Student: The target is a DUF2007 domain-containing protein from Brevibacillus: MDKSFYYSVDRSLVGQYRSMLELMKIPYVVETPVALLKDGANQVVIVFPNMPVKLYGMVRKLFKKDGLPYHK

The starting antibody Fv, with heavy chain (HC) and light chain (LC) each numbered sequentially, is: VH: EVQLVESGGGLVKPGGSLRLSCAASGFTVSKYLMSWVRQTPEKRLEWVATIFTIHLFQYFPDSVQGRFTISRDNAKNSLYLQMNSLRAEDTAVYYCARYKRISGTIILASWGQGTTVTVSS VL: DIVMTQTPLSLSVTPGQPASISCKSSQSLERNNGVNYLNWYLQKPGQSPQLLIYLASKRASGVPDRFSGSGSGTDFTLKISRVEAEDVGVYYCLQDLQFPLTFGGGTKVEIK

Computed backbone of the complex, before any changes:
Amino acid sequence: MDKSFYYSVDRSLVGQYRSMLELMKIPYVVETPVALLKDGANQVVIVFPNMPVKLYGMVRKLFKKDGLPYHK
Amino acid sequence: EVQLVESGGGLVKPGGSLRLSCAASGFTVSKYLMSWVRQTPEKRLEWVATIFTIHLFQYFPDSVQGRFTISRDNAKNSLYLQMNSLRAEDTAVYYCARYKRISGTIILASWGQGTTVTVSS
Amino acid sequence: DIVMTQTPLSLSVTPGQPASISCKSSQSLERNNGVNYLNWYLQKPGQSPQLLIYLASKRASGVPDRFSGSGSGTDFTLKISRVEAEDVGVYYCLQDLQFPLTFGGGTKVEIK
Repeated sequence: MDKSFYYSVDRSLVGQYRSMLELMKIPYVVETPVALLKDGANQVVIVFPNMPVKLYGMVRKLFKKDGLPYHK
Repeated sequence: EVQLVESGGGLVKPGGSLRLSCAASGFTVSKYLMSWVRQTPEKRLEWVATIFTIHLFQYFPDSVQGRFTISRDNAKNSLYLQMNSLRAEDTAVYYCARYKRISGTIILASWGQGTTVTVSS
Repeated sequence: DIVMTQTPLSLSVTPGQPASISCKSSQSLERNNGVNYLNWYLQKPGQSPQLLIYLASKRASGVPDRFSGSGSGTDFTLKISRVEAEDVGVYYCLQDLQFPLTFGGGTKVEIK
């Protein structure tokens, strides 16, 4: 999977986000970057590939905001 | 143990309204994807509603869109189906159902025992 | 909408004999290099439906190994290698690839 954008979410909500994404058949991976652990130990990131505009619209609705660019 | 107990079914005239309840135990209703599925007198199964956990997104088939709403009451650990403008074709046994995550996929797995709605003059 | 067609509508089976149920979809249920979003349910007399098979071929917890699912794309089969009295009921396929979720019309299995 290419990695294009991400959202930070509370660790306690990851299971609920995973269930919704899997129901909608939206590809994703979950990561716990070292930098995020130092600054927000209760947070993880959900990372998404490039996707068609209609599918991104569904993801954007799910999180109620735009994703951040994934840079490594 | 996961349990789902539906209630609120009955006889109602066309154009009427009815609110179905689903009392859940063994899990927290607000943390799980939930659906209503109905079984017609002809024994066909029809999906009726799905409610999401975060931001409470709801999905419905065209046959009930605009007439039915699905909701939760977290304090009572319960799911509801509000049915308005009822029609004869809404006559069915209504099941509350919970999704389960298995092997990285989400499956409609646990079903209640159902509550019967009859829409008739 | 994805139309699901089950055949036969009913089966009358001698105990210990095999049974086979077909489910066909109007569109492919295959995604992600071989994942097929097709589930099977059994509704025993007087009970609510229970999950038997998910992702076309995977048995749910507690389901006996005499039940097997196969197929891909638009053609799916549920087989019972040796029918027992407790297997009586109505079998349904469900596509959960996309909304609206749609079920097959059901196949009633009886013991003869």

Tutor: All structures and binding changes here come from a computational model that scores predicted interfaces, not from measurements.

Student: What do HC K31E and F52L do?

Tutor: They are predicted to diminish binding sharply. In the starting sequence, HC Lys31 in CDR-H1 rests on target Gln16, and HC Phe52 in CDR-H2 covers a hydrophobic patch of target Met20, Leu23, Met24 and Leu62. The edited antibody cannot be placed reliably. The charge reversal, the lost ring or both could be responsible.

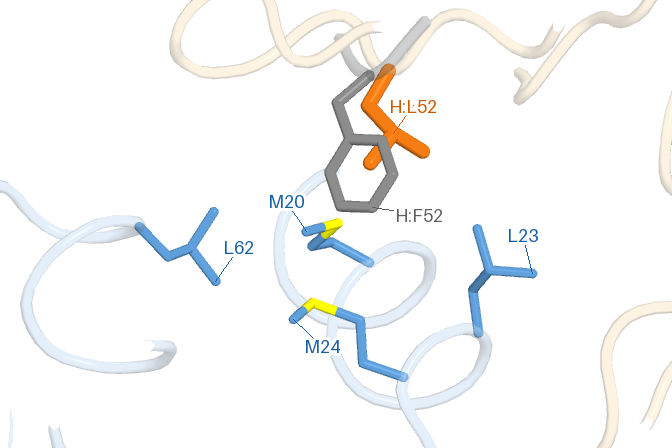
HC F52L is shown with the old side chain gray, the new one orange, and target Met20, Leu23, Met24 and Leu62 blue. In every panel, a dashed line is a polar contact in that particular model; only those that persist from model to model count as bonds in the text.

Student: What about HC L56A with I106M?

Tutor: This design is a better predicted binder and becomes the parent sequence. HC position 56 makes no consistent contact before or after. In CDR-H3, HC Met106 meets target Ser19, Glu22 and Leu23, as isoleucine did. Nearby, HC Ile54 reaches target Leu13 and HC Thr53 hydrogen-bonds to the backbone of target Gln16, although HC Leu33 and His55 lose contacts. Flexible methionine may fit the helix better, but neither edit can be credited alone.

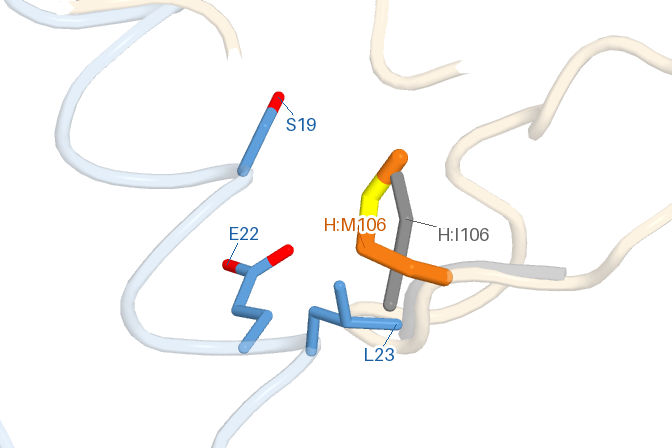
HC I106M is shown with target Ser19, Glu22 and Leu23.

Student: And LC L97F?

Tutor: Predicted binding is about the same, so the parent sequence stays. Either side chain at this CDR-L3 position only grazes target Lys25, so the ring probably has little to grip. LC Arg31 loses its hydrogen bond to that lysine's backbone, at no evident cost.

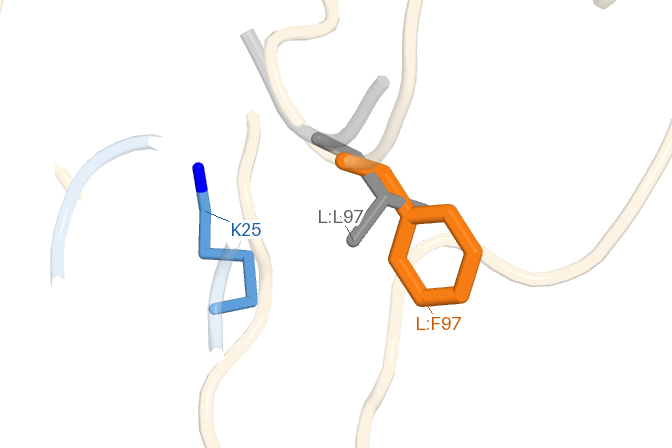
LC L97F is shown with target Lys25.

Student: How does LC D96Q fare?

Tutor: It is level by the score and is not kept. The backbone of LC Asp96 hydrogen-bonds to target Lys25, whereas glutamine just brushes target Leu23. The antibody shifts: HC Leu33 and Phe52 leave target Leu23, while HC Phe57 gains target Met20 and Met24. These changes may offset each other.

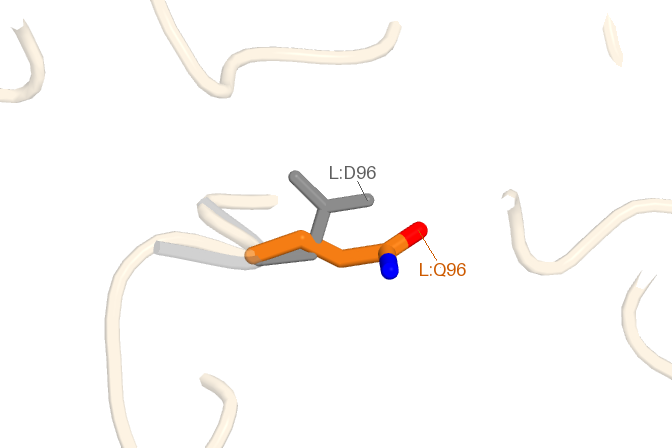
LC D96Q is shown with the old binder laid onto the new pose and no target residue close enough to draw.

Student: What happens with LC Y37L?

Tutor: It is a far poorer predicted binder. LC Tyr37 in CDR-L1 lies against target Lys25, and with leucine no dependable complex emerges. An aromatic face suits lysine's long side chain, and leucine probably cannot provide that support.

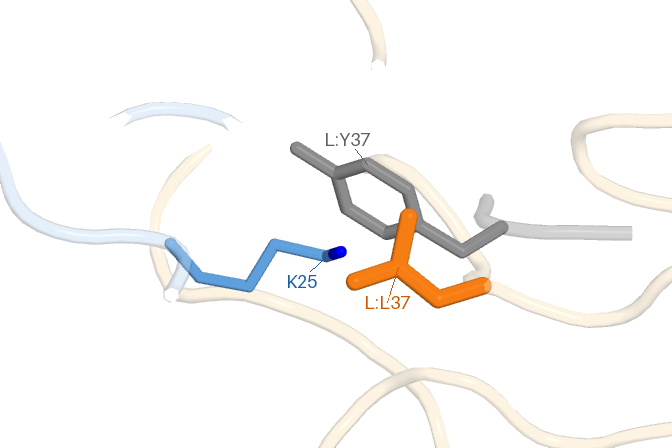
LC Y37L is shown with target Lys25.

Student: And HC F52V?

Tutor: This edit is predicted to diminish binding greatly. No convincing arrangement replaces the one with HC Phe52 on the hydrophobic patch. Valine is also nonpolar, but is probably too short to reach that surface.

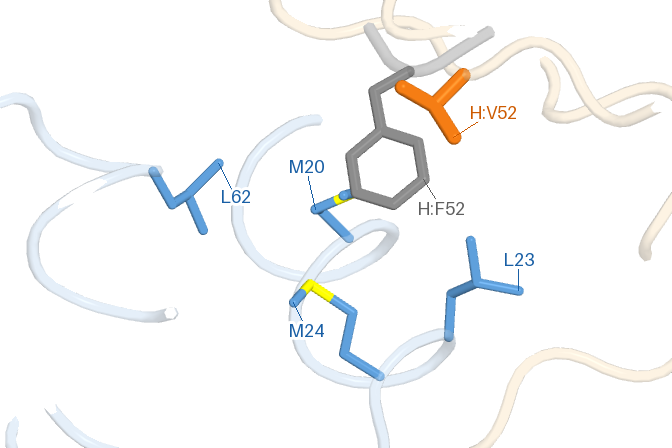
HC F52V is shown with target Met20, Leu23, Met24 and Leu62.

Student: What comes of HC L33S with H55Q?

Tutor: The design is far inferior by the score. In the parent sequence, HC Leu33 in CDR-H1 contacts target Ser19 and Leu23, and HC His55 in CDR-H2 leans on target Lys64. The new interface is too uncertain to describe. Small, polar serine may leave target Leu23 poorly covered, though the glutamine could also matter.

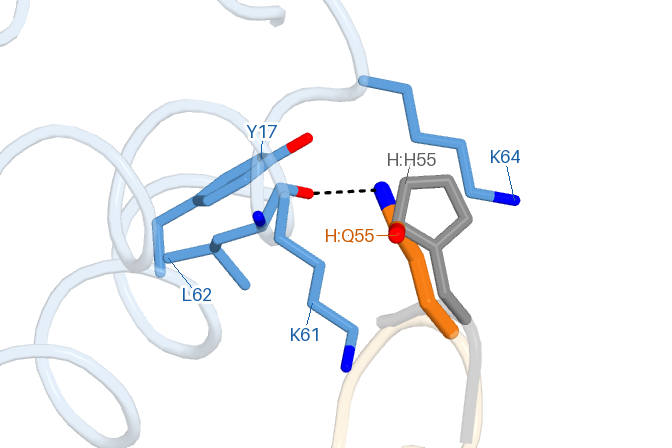
HC H55Q is shown with target Tyr17, Lys61, Leu62 and Lys64.

Student: How about HC Y59N with LC L97M?

Tutor: That gives a poorer predicted binder. HC Tyr59 lightly touches target Met24, while asparagine makes no lasting contact. LC Met97 skims target Lys25 much as leucine does. The LC Arg31 hydrogen bond disappears again, but LC L97F tolerates that loss, so I tentatively suspect the missing tyrosine.

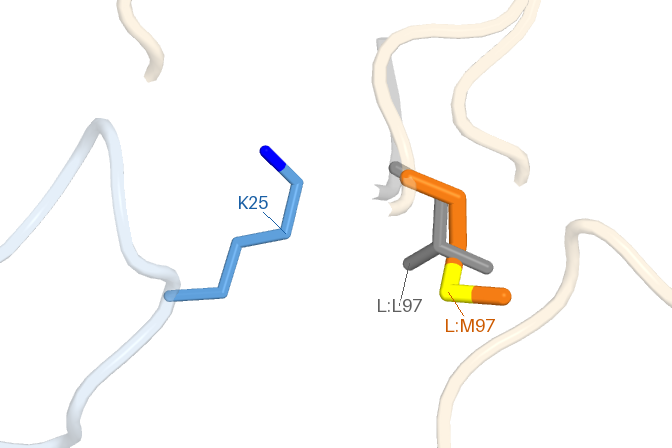
LC L97M is shown with target Lys25.

Student: What do HC L33F and LC D96Y do?

Tutor: They leave predicted binding roughly unchanged, and neither is kept. HC Phe33 holds target Ser19 but trades Leu23 for Gln16 and Met20. LC Tyr96 loses the hydrogen bond to target Lys25 and grazes Leu23. As the antibody shifts, HC Phe52 gives up target Met24 and Leu62, while HC Phe57 picks up Met24. The packing seems merely redistributed.

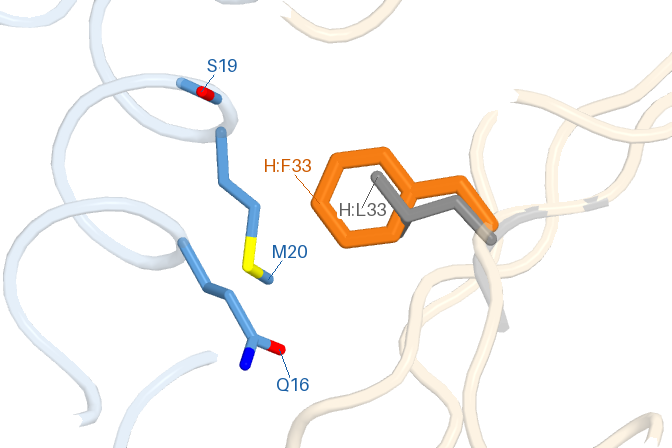
HC L33F is shown with target Gln16, Ser19 and Met20, with the old binder laid onto the new pose.

Student: And HC T53P?

Tutor: It is predicted to boost binding and joins the parent sequence. HC Thr53 in CDR-H2 touches target Gln16 and hydrogen-bonds to its backbone. Proline gives up that bond but contacts both Gln16 and Met20, while HC Ile54 loses target Leu13. Nonpolar contact with the methionine, perhaps with a stiffer loop, may outweigh those losses.

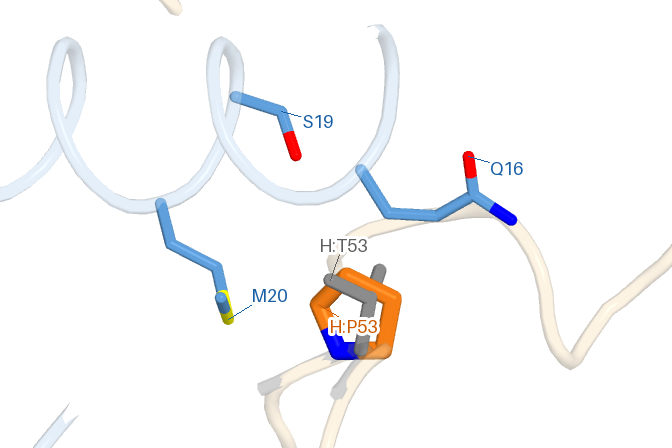
HC T53P is shown with target Gln16, Ser19 and Met20.

Student: What about HC H55D with Y59I?

Tutor: By the score, this design is far inferior. It replaces the histidine on target Lys64 and the tyrosine near target Met24, and no trustworthy complex results. Aspartate might seem a natural partner for lysine, but burying a charge can be costly, and isoleucine lacks tyrosine's reach. Their effects cannot be separated.

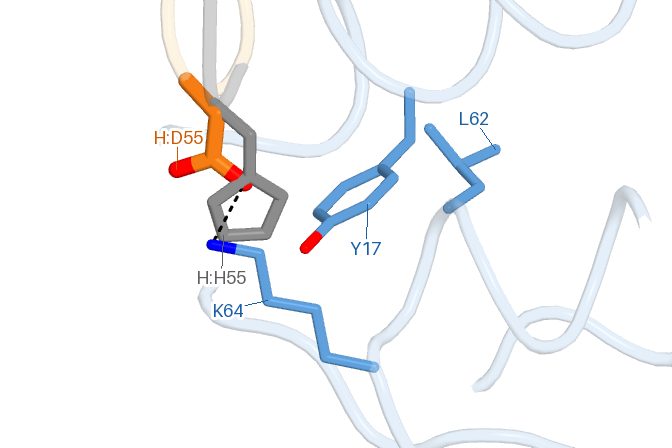
HC H55D is shown with target Tyr17, Leu62 and Lys64.

Student: How does HC I54G fare?

Tutor: It is a much poorer predicted binder. HC Ile54 in CDR-H2 nestles against target Gln16, Tyr17 and Met20, and with glycine the antibody's placement is uncertain. Removing the side chain probably leaves a gap and loosens the loop.

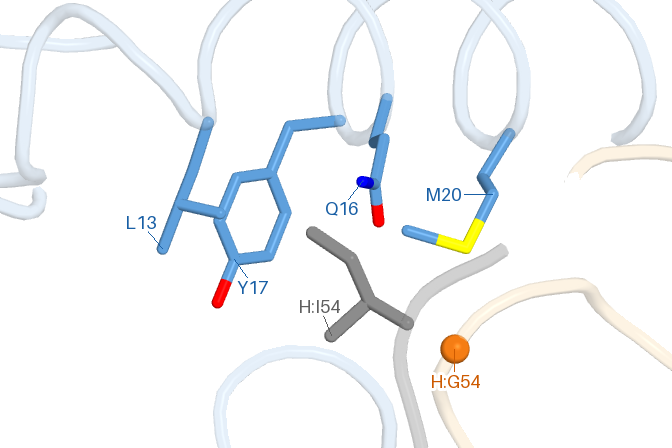
HC I54G is shown with target Leu13, Gln16, Tyr17 and Met20.

Student: And HC Y99W?

Tutor: The design is superior by the score and becomes the parent sequence. Both rings at this CDR-H3 position sit on target Leu23. With tryptophan, HC Tyr59 and LC Phe99 also close onto target Met24, suggesting that the larger ring helps both chains settle around the hydrophobic patch.

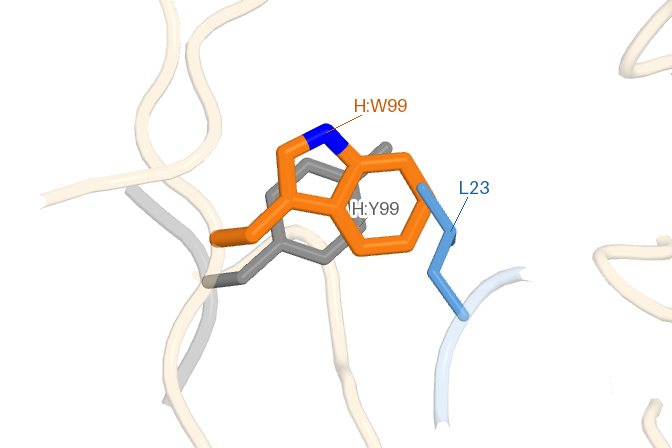
HC Y99W is shown with target Leu23.

Student: What happens with HC L33E and Y59P?

Tutor: Together they are predicted to diminish binding severely. The parent sequence has HC Leu33 on target Ser19 and Leu23, and HC Tyr59 on target Met24, but the edited design has no reliable fit. Glutamate would put a charge beside a nonpolar surface, while proline removes a ring and may distort the backbone. Either could contribute.

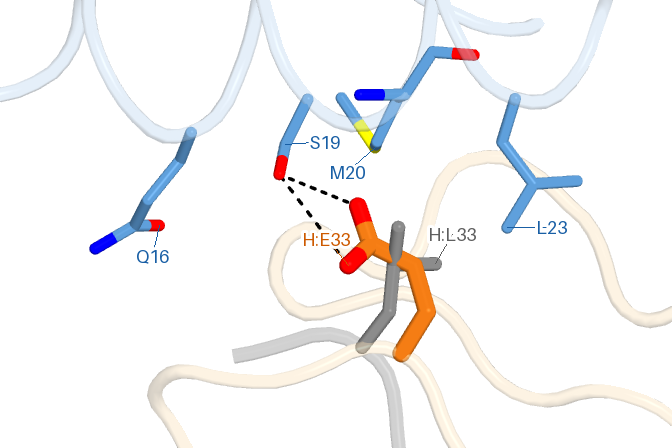
HC L33E is shown with target Gln16, Ser19, Met20 and Leu23.

Student: What about HC L33I with F52L?

Tutor: This pair is predicted to boost binding and is kept. HC Ile33 retains target Ser19 and Leu23, while HC Leu52 keeps only target Met20, losing Leu23, Met24 and Leu62. These contacts do not explain the gain. HC F52L fares badly alongside K31E in the starting sequence, so its effect may depend on its neighbours, or K31E may cause that earlier drop.

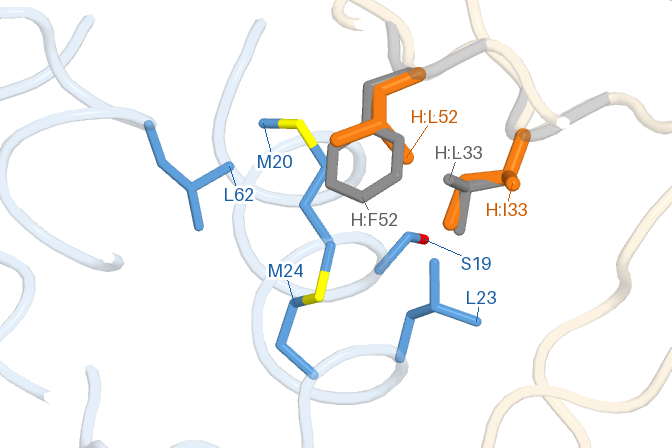
HC F52L and L33I are shown with target Ser19, Met20, Leu23, Met24 and Leu62.

Student: Which design is best overall?

Tutor: The one carrying HC L33I, F52L, T53P, L56A, Y99W and I106M, with the LC unchanged. It is a far better predicted binder than the start, with a confidently modelled interface: VH: EVQLVESGGGLVKPGGSLRLSCAASGFTVSKYIMSWVRQTPEKRLEWVATILPIHAFQYFPDSVQGRFTISRDNAKNSLYLQMNSLRAEDTAVYYCARWKRISGTMILASWGQGTTVTVSS VL: DIVMTQTPLSLSVTPGQPASISCKSSQSLERNNGVNYLNWYLQKPGQSPQLLIYLASKRASGVPDRFSGSGSGTDFTLKISRVEAEDVGVYYCLQDLQFPLTFGGGTKVEIK

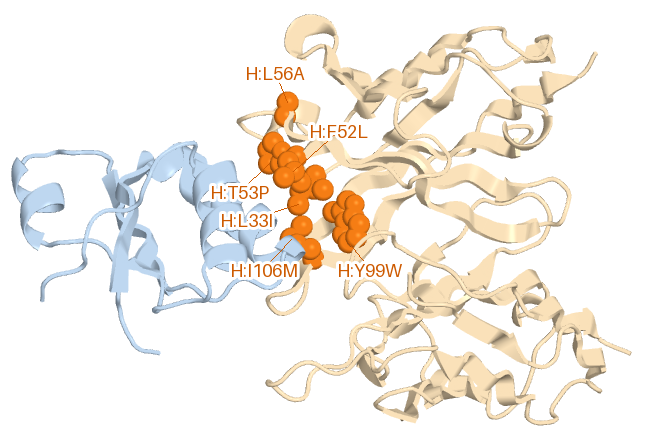
The whole final complex is shown with the target pale blue, the binder pale orange and side chains that differ from the start as orange spheres.

Student: So what does this target want from a binder?

Tutor: The predictions favor nonpolar cover for the helical face bearing target Met20, Leu23 and Met24. HC Leu52, Pro53 and Ile54 gather around Met20, and HC Ile33, Trp99 and Met106 around Leu23, while the rings of HC Tyr59 and LC Phe99 meet Met24. Of the retained edits, only the proline and tryptophan show their benefit in isolation.

At the rim, the predictions favor keeping aromatic LC Tyr37 against target Lys25. The best design also retains HC His55 and Phe57 by target Lys64, and a salt bridge from HC Arg101 to target Glu22, though their individual worth is untested.

The predictions argue against shrinking HC position 52 to valine or 54 to glycine. Less certainly, since those edits come in pairs, they disfavor polar or charged residues at HC position 33 and losing the rings at HC positions 55 and 59.